The target was a TadE/TadG family type IV pilus assembly protein from Micrococcaceae. Its binding site ran along a helix, hydrophobic at one end and charged at the other, and extended onto neighboring loops and strands.

Target sequence: MVLGIFEFGRAFNIQISLSEAAREAARYAAIHQSDSTYSVGDAQAAGVAAAPTVDLAPGDITITSSGTSPCNVEVNISYSTPWMTGFPGLVPGMPAELDISGTGVMRCGG

The starting design was an 85-residue minibinder with two helices: QSAAEVLLAFYKIFQKLQKVFKKMDEEAEEERAEVMKKGKGGKDDKETKEEIDDELDKINKGMTKKQVELAQSYMSEMVSLAKSA

Modelled complex:
Amino acid sequence: MVLGIFEFGRAFNIQISLSEAAREAARYAAIHQSDSTYSVGDAQAAGVAAAPTVDLAPGDITITSSGTSPCNVEVNISYSTPWMTGFPGLVPGMPAELDISGTGVMRCGG
Amino acid sequence: QSAAEVLLAFYKIFQKLQKVFKKMDEEAEEERAEVMKKGKGGKDDKETKEEIDDELDKINKGMTKKQVELAQSYMSEMVSLAKSA
Repeated sequence: MVLGIFEFGRAFNIQISLSEAAREAARYAAIHQSDSTYSVGDAQAAGVAAAPTVDLAPGDITITSSGTSPCNVEVNISYSTPWMTGFPGLVPGMPAELDISGTGVMRCGG
Repeated sequence: QSAAEVLLAFYKIFQKLQKVFKKMDEEAEEERAEVMKKGKGGKDDKETKEEIDDELDKINKGMTKKQVELAQSYMSEMVSLAKSA
């Protein structure tokens, strides 16, 4: 059971990190996307920086803007990683690997 | 309780945490939206954007703190379950 506690401690950490990363990327985009120097990569970088313990790539962070009064930014992060021990994936009712996502929605400034 | 049954119970606890996190973020969306409304009705300058950004930062950091505290509670539940197995 100790290995199970470590597996889910890791899962909790990843979930918290992805939720925070999604909020940070959405915050950056919502504030800055009307700036002439803005690129979506800047908001992706803000999200990656907010999750230093998770090996996120900028491409894992999807940023979509929609609407034009009101404008909304939607950030979706998807992350998949194998179970550390492999055993949980063999248990009926358990997923084959750990799939975790984060979502952030923010009103746009522009 | 078999090892497999305990792991499945842990996963269900994790799924509960995921649902609660989603609800927490949805509830905070209204608070963040009110902060952005101040920006729309106010000046379109760097100082105003920095003030809005700082307020959003506080909301987001507060959310992370609450989510960490909740996760600690769910982890304690898992540990208790493991001890009784």

Every complex described here was modeled, so both the contacts and the binding outcomes are predictions rather than measurements. Each trial made swaps in the reference, meaning the best design so far.

## Trial 1: L17R + L56F

In the starting binder, Leu17 on the first helix touched target Phe12, and Leu56 on the second lay against target Arg27, Ile31 and Met106. L17R + L56F was predicted to be a large setback, and the reference stayed. Arg17 only grazed target Phe12, while Phe56 kept Ile31 and Met106 but lost Arg27. A charge beside an aromatic patch and a bulky ring in a leucine's place could each have spoiled the fit.

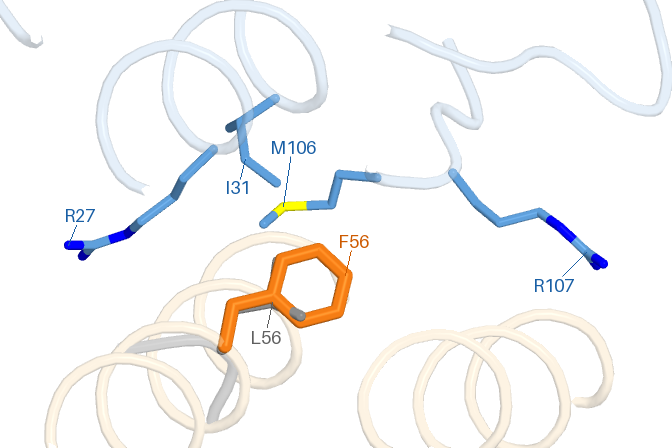
L56F beside target Arg27, Ile31 and Met106, with the old side chain gray, the new one orange and target residues blue. These views use one predicted model apiece and draw its polar contacts as dashes; the discussion ignores those that don't recur across predictions.

## Trial 2: Y11F + D53N

Binder Tyr11 sat among target Phe8, Met94 and Pro95, and binder Asp53 made a salt bridge and a backbone hydrogen bond with target Arg27. Should Y11F + D53N be made, recognition was expected to continue about unaltered, so neither swap was kept. Phe11 held the same partners, and Asn53 hydrogen-bonded to target Arg27 and reached Ile31. Neither the hydroxyl nor the charge seemed essential, nor did the hydrogen bond from binder Asn60 to target Glu24, which also disappeared.

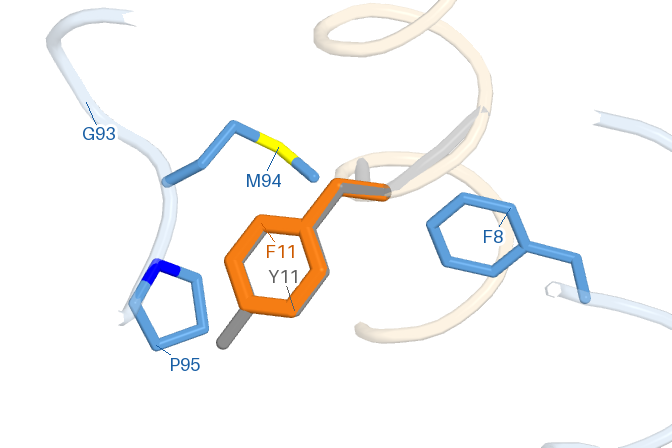
Y11F among target Phe8, Met94 and Pro95.

## Trial 3: Y11F + N60R

The same swap at binder Tyr11 came with one at Asn60, which touched target Arg23 and hydrogen-bonded to Glu24. Once Y11F + N60R was in place, the binder was predicted to bind far more loosely, and the pair was dropped. Arg60 formed a salt bridge with target Glu24, but binder Asp57 lost its own with target Arg27. Since Phe11 again kept its contacts, the likelier culprit was the long, positive side chain placed near the target's arginines.

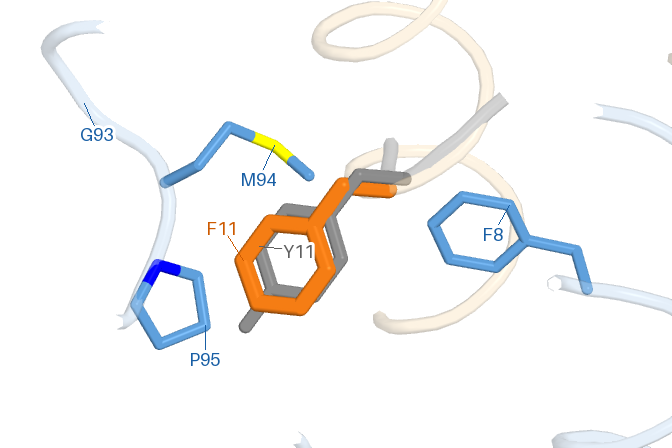
Y11F with target Phe8, Gly93, Met94 and Pro95.

## Trial 4: L17H + R32F

On the binder's first helix, Leu17 met target Phe12 and Arg32 met target Met106. With L17H + R32F, the binder was modeled as binding about as before, which left the reference unchanged. His17 kept target Phe12, and Phe32 touched target Arg23 as well as Met106. Gains elsewhere, including a hydrogen bond to target Ser19, may have offset binder Phe14 losing target Gln15 and Ile100.

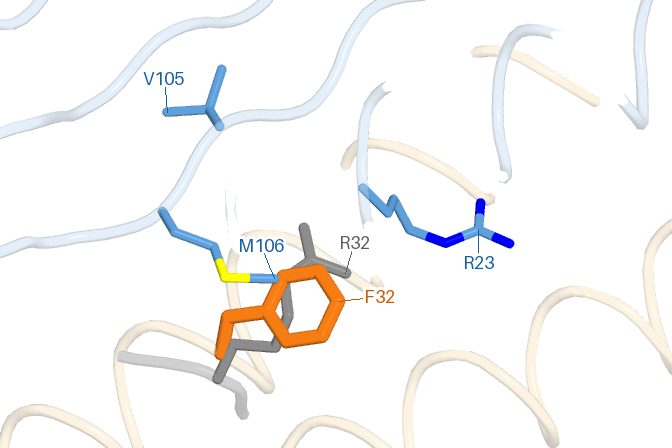
R32F near target Arg23, Val105 and Met106.

## Trial 5: Y11H + R32E

Binder Tyr11 lay against target Phe8, Met94 and Pro95, and binder Arg32 against target Met106. Y11H + R32E was a predicted improvement and became the reference. Both new residues kept those partners, while binder Leu8 gained target Val91, Leu17 gained target Gln15, and Asp25 hydrogen-bonded to target Ser19. Glutamate may have suited the arginine-rich surroundings, and histidine offered a smaller ring, but neither swap was tested alone.

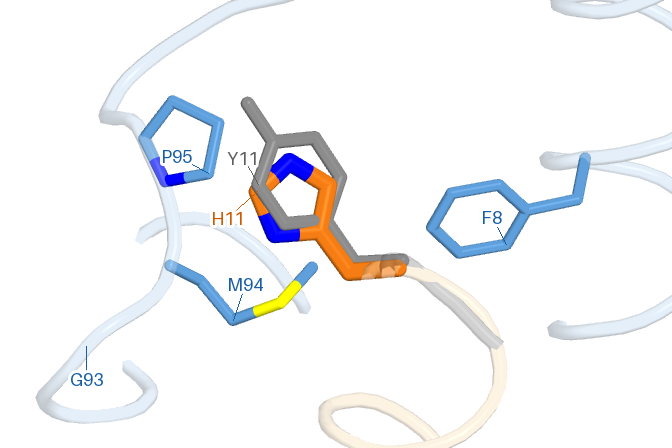
Y11H among target Phe8, Met94 and Pro95.

## Trial 6: D53E + M75V

On the binder's second helix, Asp53 paired with target Arg27 and Met75 touched target Phe12. Should D53E + M75V be made, recognition was predicted to deteriorate, so the reference stood. Glu53 left target Arg27 for Ile31 and a hydrogen bond to His32, while Val75 still reached target Phe12. Binder Gln67 also lost its hydrogen bond to target Arg23. The longer acid may have unsettled this polar network, or valine, a poor helix former, may have been the cost.

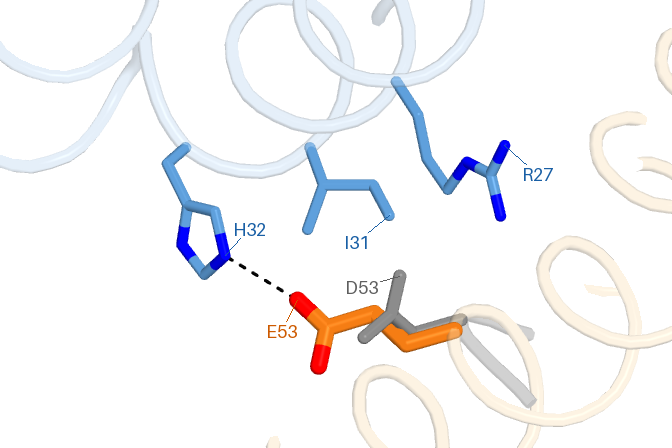
D53E beside target Arg27, Ile31 and His32.

## Trial 7: F10M + N60D

Binder Phe10 covered target Gly4, Ile5 and Phe8, and binder Asn60 met target Arg23 and Glu24. Once it carried F10M + N60D, the binder was expected to bind more loosely, and both swaps were discarded. Met10 kept the same neighbors. Asp60 formed salt bridges with target Arg23 and Arg27 but sat close to the negative Glu24. That repulsion, or the loss of a flat ring over glycine, may have outweighed the new bridges.

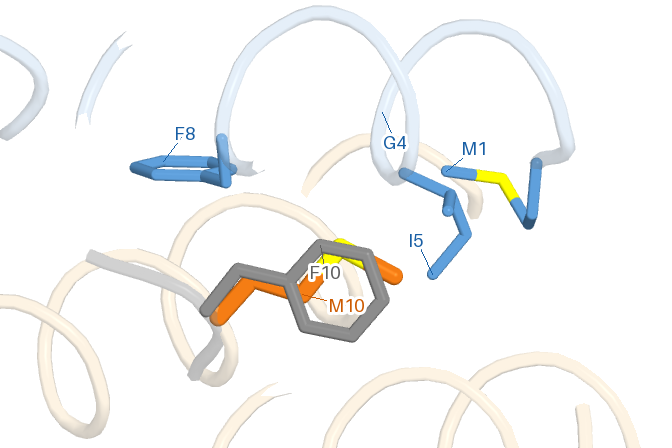
F10M against target Gly4, Ile5 and Phe8.

## Trial 8: F14V + N60Y

Binder Phe14 nestled among target Phe8, Ala11, Phe12, Gln15 and Ile100, while Asn60 faced target Arg23 and Glu24. With F14V + N60Y, the binder was predicted to bind far less avidly, and the reference held. Val14 reached only target Phe8 and Phe12. Tyr60 spread over target Arg23, Arg27 and Met106, and binder Met36 and Leu56 both lost target Ile31. An underfilled hydrophobic site and a crowded polar one were both plausible causes.

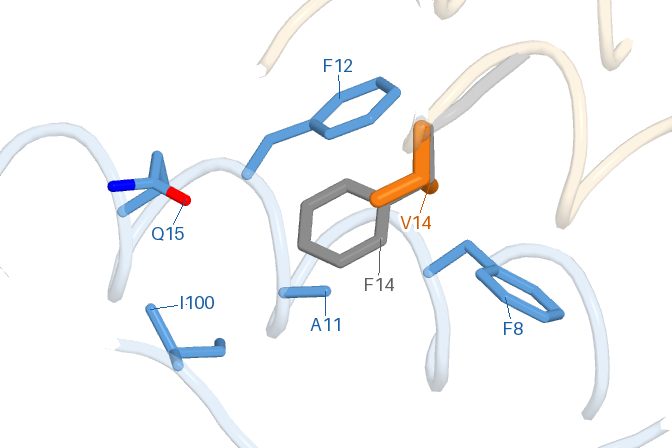
F14V among target Phe8, Ala11, Phe12, Gln15 and Ile100.

## Trial 9: K40D + M75Q

Binder Lys40 only brushed target Ser69, Gly109 and Gly110, and binder Met75 rested on target Phe12. K40D + M75Q was likely an improvement, by prediction, and was carried into the reference. Asp40 formed a salt bridge with target Arg107, which binder Lys37 now touched too, and binder Glu29 hydrogen-bonded to the backbone of target Val105. Gln75 made only glancing contact with target Ile5 and Phe12. The new charge pair offered a reasonable explanation, though the swaps' contributions could not be separated.

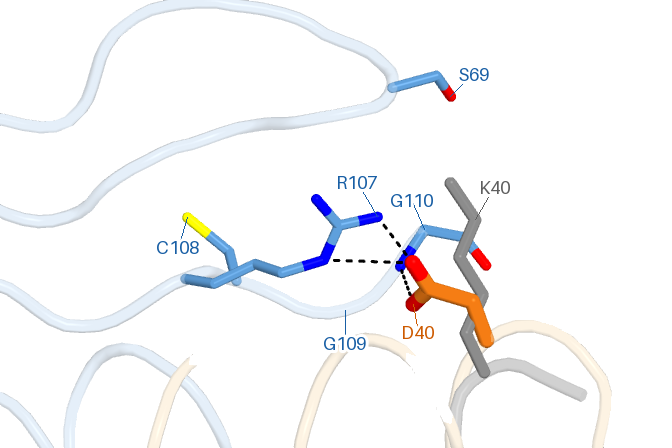
K40D near target Ser69, Arg107, Gly109 and Gly110.

## Trial 10: E32D + K49Q

Binder Glu32 lay against target Met106, and binder Lys49 formed a salt bridge with target Asp35. Should E32D + K49Q be made, recognition was expected to deteriorate sharply, so neither was retained. Asp32 still touched target Met106, but Gln49 found no lasting partner, and the hydrogen bonds to target Ser19 and Val105 vanished. Losing the bridge probably mattered, although the shorter acid may also have shifted the first helix.

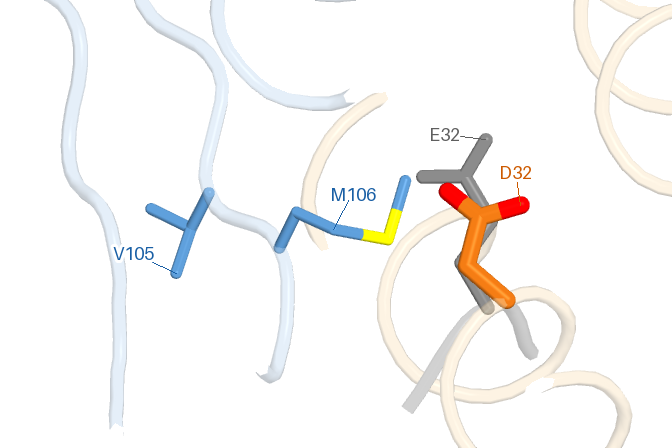
E32D beside target Val105 and Met106.

## Trial 11: L17F + D53H

Binder Leu17 touched target Phe12 and Gln15, and binder Asp53 paired with target Arg27. Once L17F + D53H was introduced, the binder was computed to bind more loosely, and the reference remained. Phe17 kept leucine's partners. His53 leaned on target Arg27 and Ile31 without a salt bridge, and binder Leu56 lost Ile31. Because neutral asparagine had been tolerated at position 53, added bulk at either site seemed a better explanation than lost charge alone.

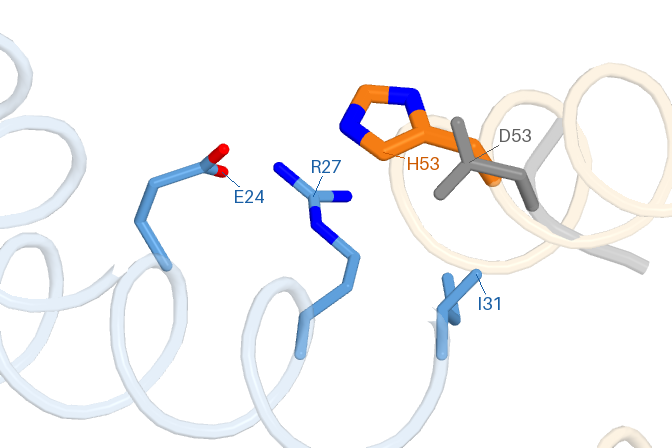
D53H near target Glu24, Arg27 and Ile31.

## Trial 12: L7I + A33Q

Binder Leu7 rested on target Phe87 and Pro88, while binder Ala33 scarcely reached target Arg107. With L7I + A33Q, the binder was predicted to bind much as before, and the pair was not kept. Ile7 added target Val91 and Met94, and Gln33 settled against target Arg107. The contacts did not explain why this extra coverage brought no clear gain.

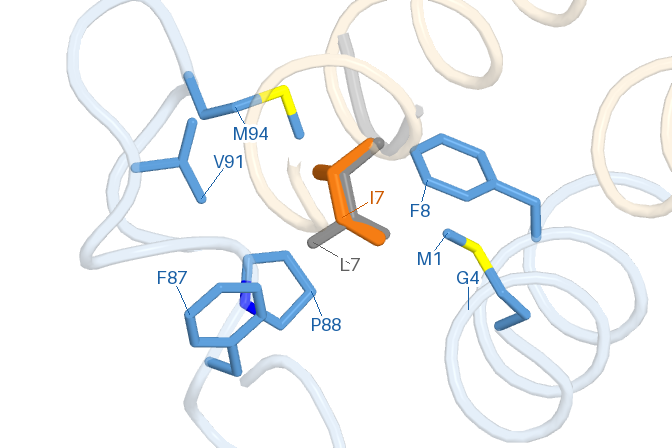
L7I among target Phe87, Pro88, Val91 and Met94.

## Trial 13: L17F + K49Y

Binder Leu17 lay on target Phe12 and Gln15, and binder Lys49 bridged to target Asp35. L17F + K49Y was a predicted setback and left the reference in place. Phe17 retained both neighbors, but Tyr49 had no consistent hold on the target. Binder Leu56 again lost target Ile31, as in the other variant with Phe17. Either the larger ring at 17 or the missing salt bridge could have been responsible.

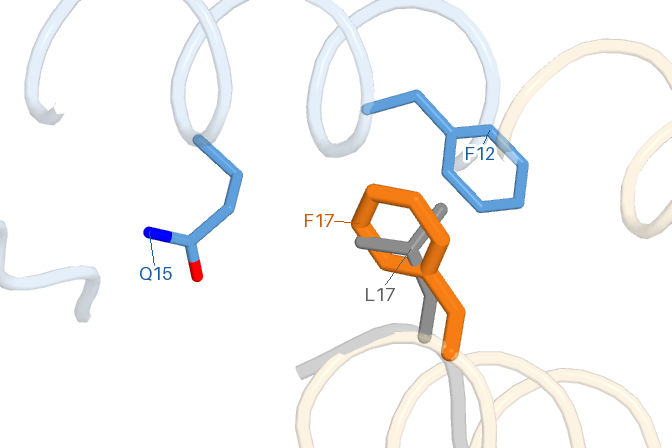
L17F against target Phe12 and Gln15.

## Trial 14: L8F + M36E

Binder Leu8 touched the target loop at Val91, Gly93 and Met94, and binder Met36 stretched along target Met106, Arg107 and Cys108. Should L8F + M36E be made, recognition was predicted to deteriorate greatly, so both were set aside. The binder's new Phe8 kept the loop contacts, although its neighbor Leu7 lost target Pro88. Glu36 retained only target Arg107, without a salt bridge. This stretch may have needed methionine's nonpolar surface, and crowding at the loop could have added to the loss.

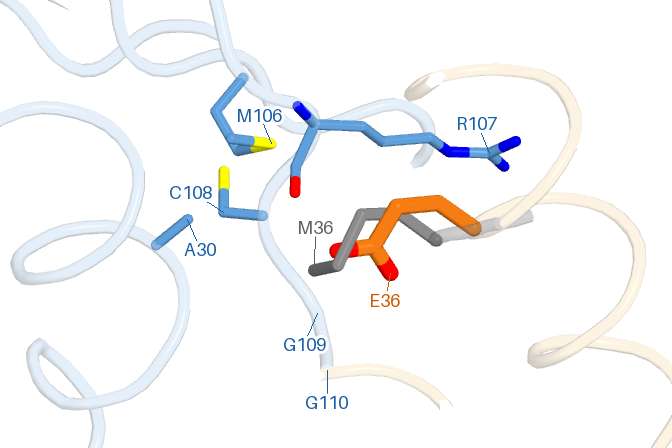
M36E beside target Met106, Arg107 and Cys108.

## Trial 15: A33N + N60L

Binder Ala33 grazed target Arg107, and binder Asn60 touched target Arg23 and hydrogen-bonded to Glu24. Once A33N + N60L was made, the binder was expected to bind much more loosely, and the reference stayed. Asn33 hydrogen-bonded to the backbone of target Arg107, while binder Glu29 lost its bond to target Val105. Leu60 lay among target Glu20, Arg23 and Glu24, where it probably shielded charges from water without offering them a polar partner.

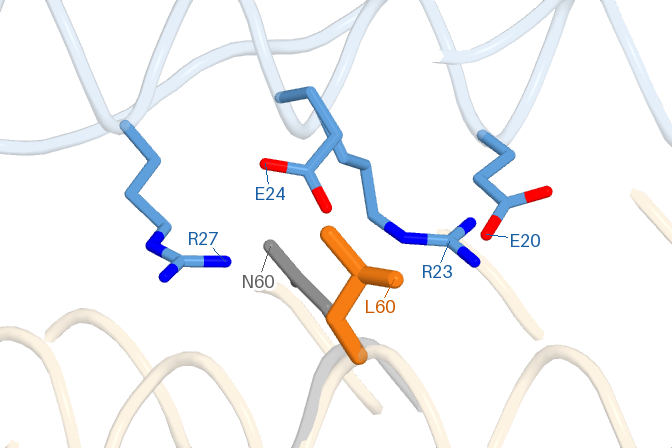
N60L among target Glu20, Arg23, Glu24 and Arg27.

## Trial 16: A4M + F14Y

Binder Ala4 touched target Val91, and binder Phe14 sat among target Phe8, Ala11, Phe12 and Ile100. With A4M + F14Y, the binder was predicted to bind less avidly, and neither swap was carried forward. Met4 gained no new partner, and Tyr14 lost target Ile100. The hydroxyl may have fitted poorly in this hydrophobic site, though a cost from Met4 could not be excluded.

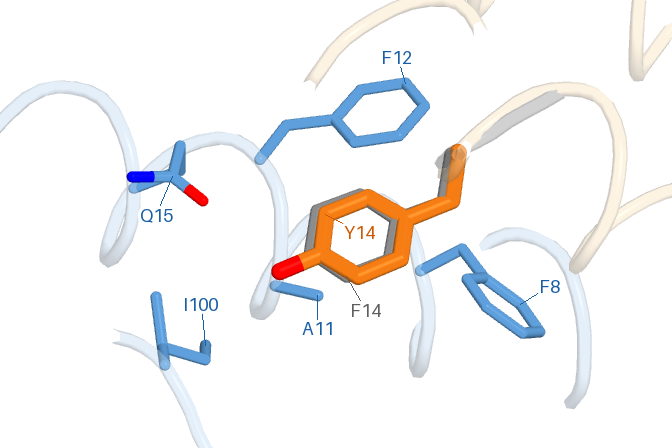
F14Y among target Phe8, Ala11, Phe12 and Ile100.

## The final design and what the target favored

The best design overall was the reference from trial 9, which carried Y11H + R32E + K40D + M75Q. It was predicted to bind better than the start, with a confidently modeled interface.

Final sequence: QSAAEVLLAFHKIFQKLQKVFKKMDEEAEEEEAEVMKKGDGGKDDKETKEEIDDELDKINKGMTKKQVELAQSYQSEMVSLAKSA

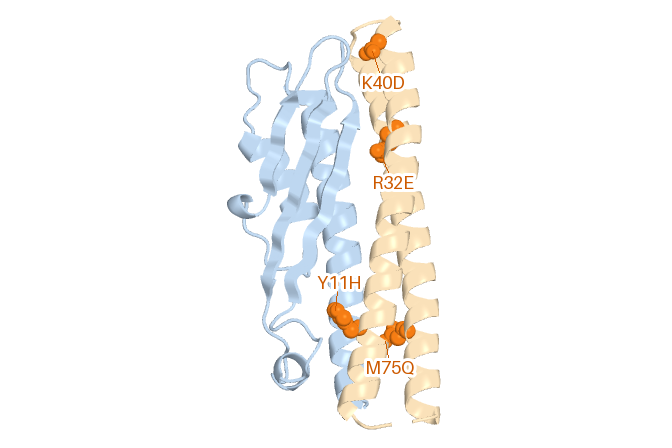
The final complex, with the target pale blue, the binder pale orange and the side chains that differ from the start as orange spheres.

At the hydrophobic end, around target Phe8, Phe12 and Met94, the predictions favored phenylalanine at binder positions 10 and 14 and leucine at 8 and 17. Position 14 looked demanding, since variants with a smaller or a hydroxyl-bearing side chain both lost ground. Position 11 accepted several rings, with histidine in the best design, and position 17 tolerated histidine, whereas variants with arginine or phenylalanine there fared worse.

In the charged middle, they favored a small, neutral, polar asparagine at binder position 60, since every variant with a charged, aromatic or aliphatic replacement declined. Around it, the best design kept Asp25 facing target Arg23, Asp53 and Asp57 facing target Arg27, and Leu56 against target Ile31 and Met106.

At the far end, they favored binder Met36 along target Met106 to Cys108, Glu32 beside target Met106, Asp40 paired with target Arg107, and Lys49 paired with target Asp35. Because swaps came in pairs, these single-position preferences are inferences. Overall, the predictions favored matching charges at this end while preserving nonpolar packing, and argued against removing Lys49, putting a charge at 17 or 36, or adding bulk merely to gain contacts.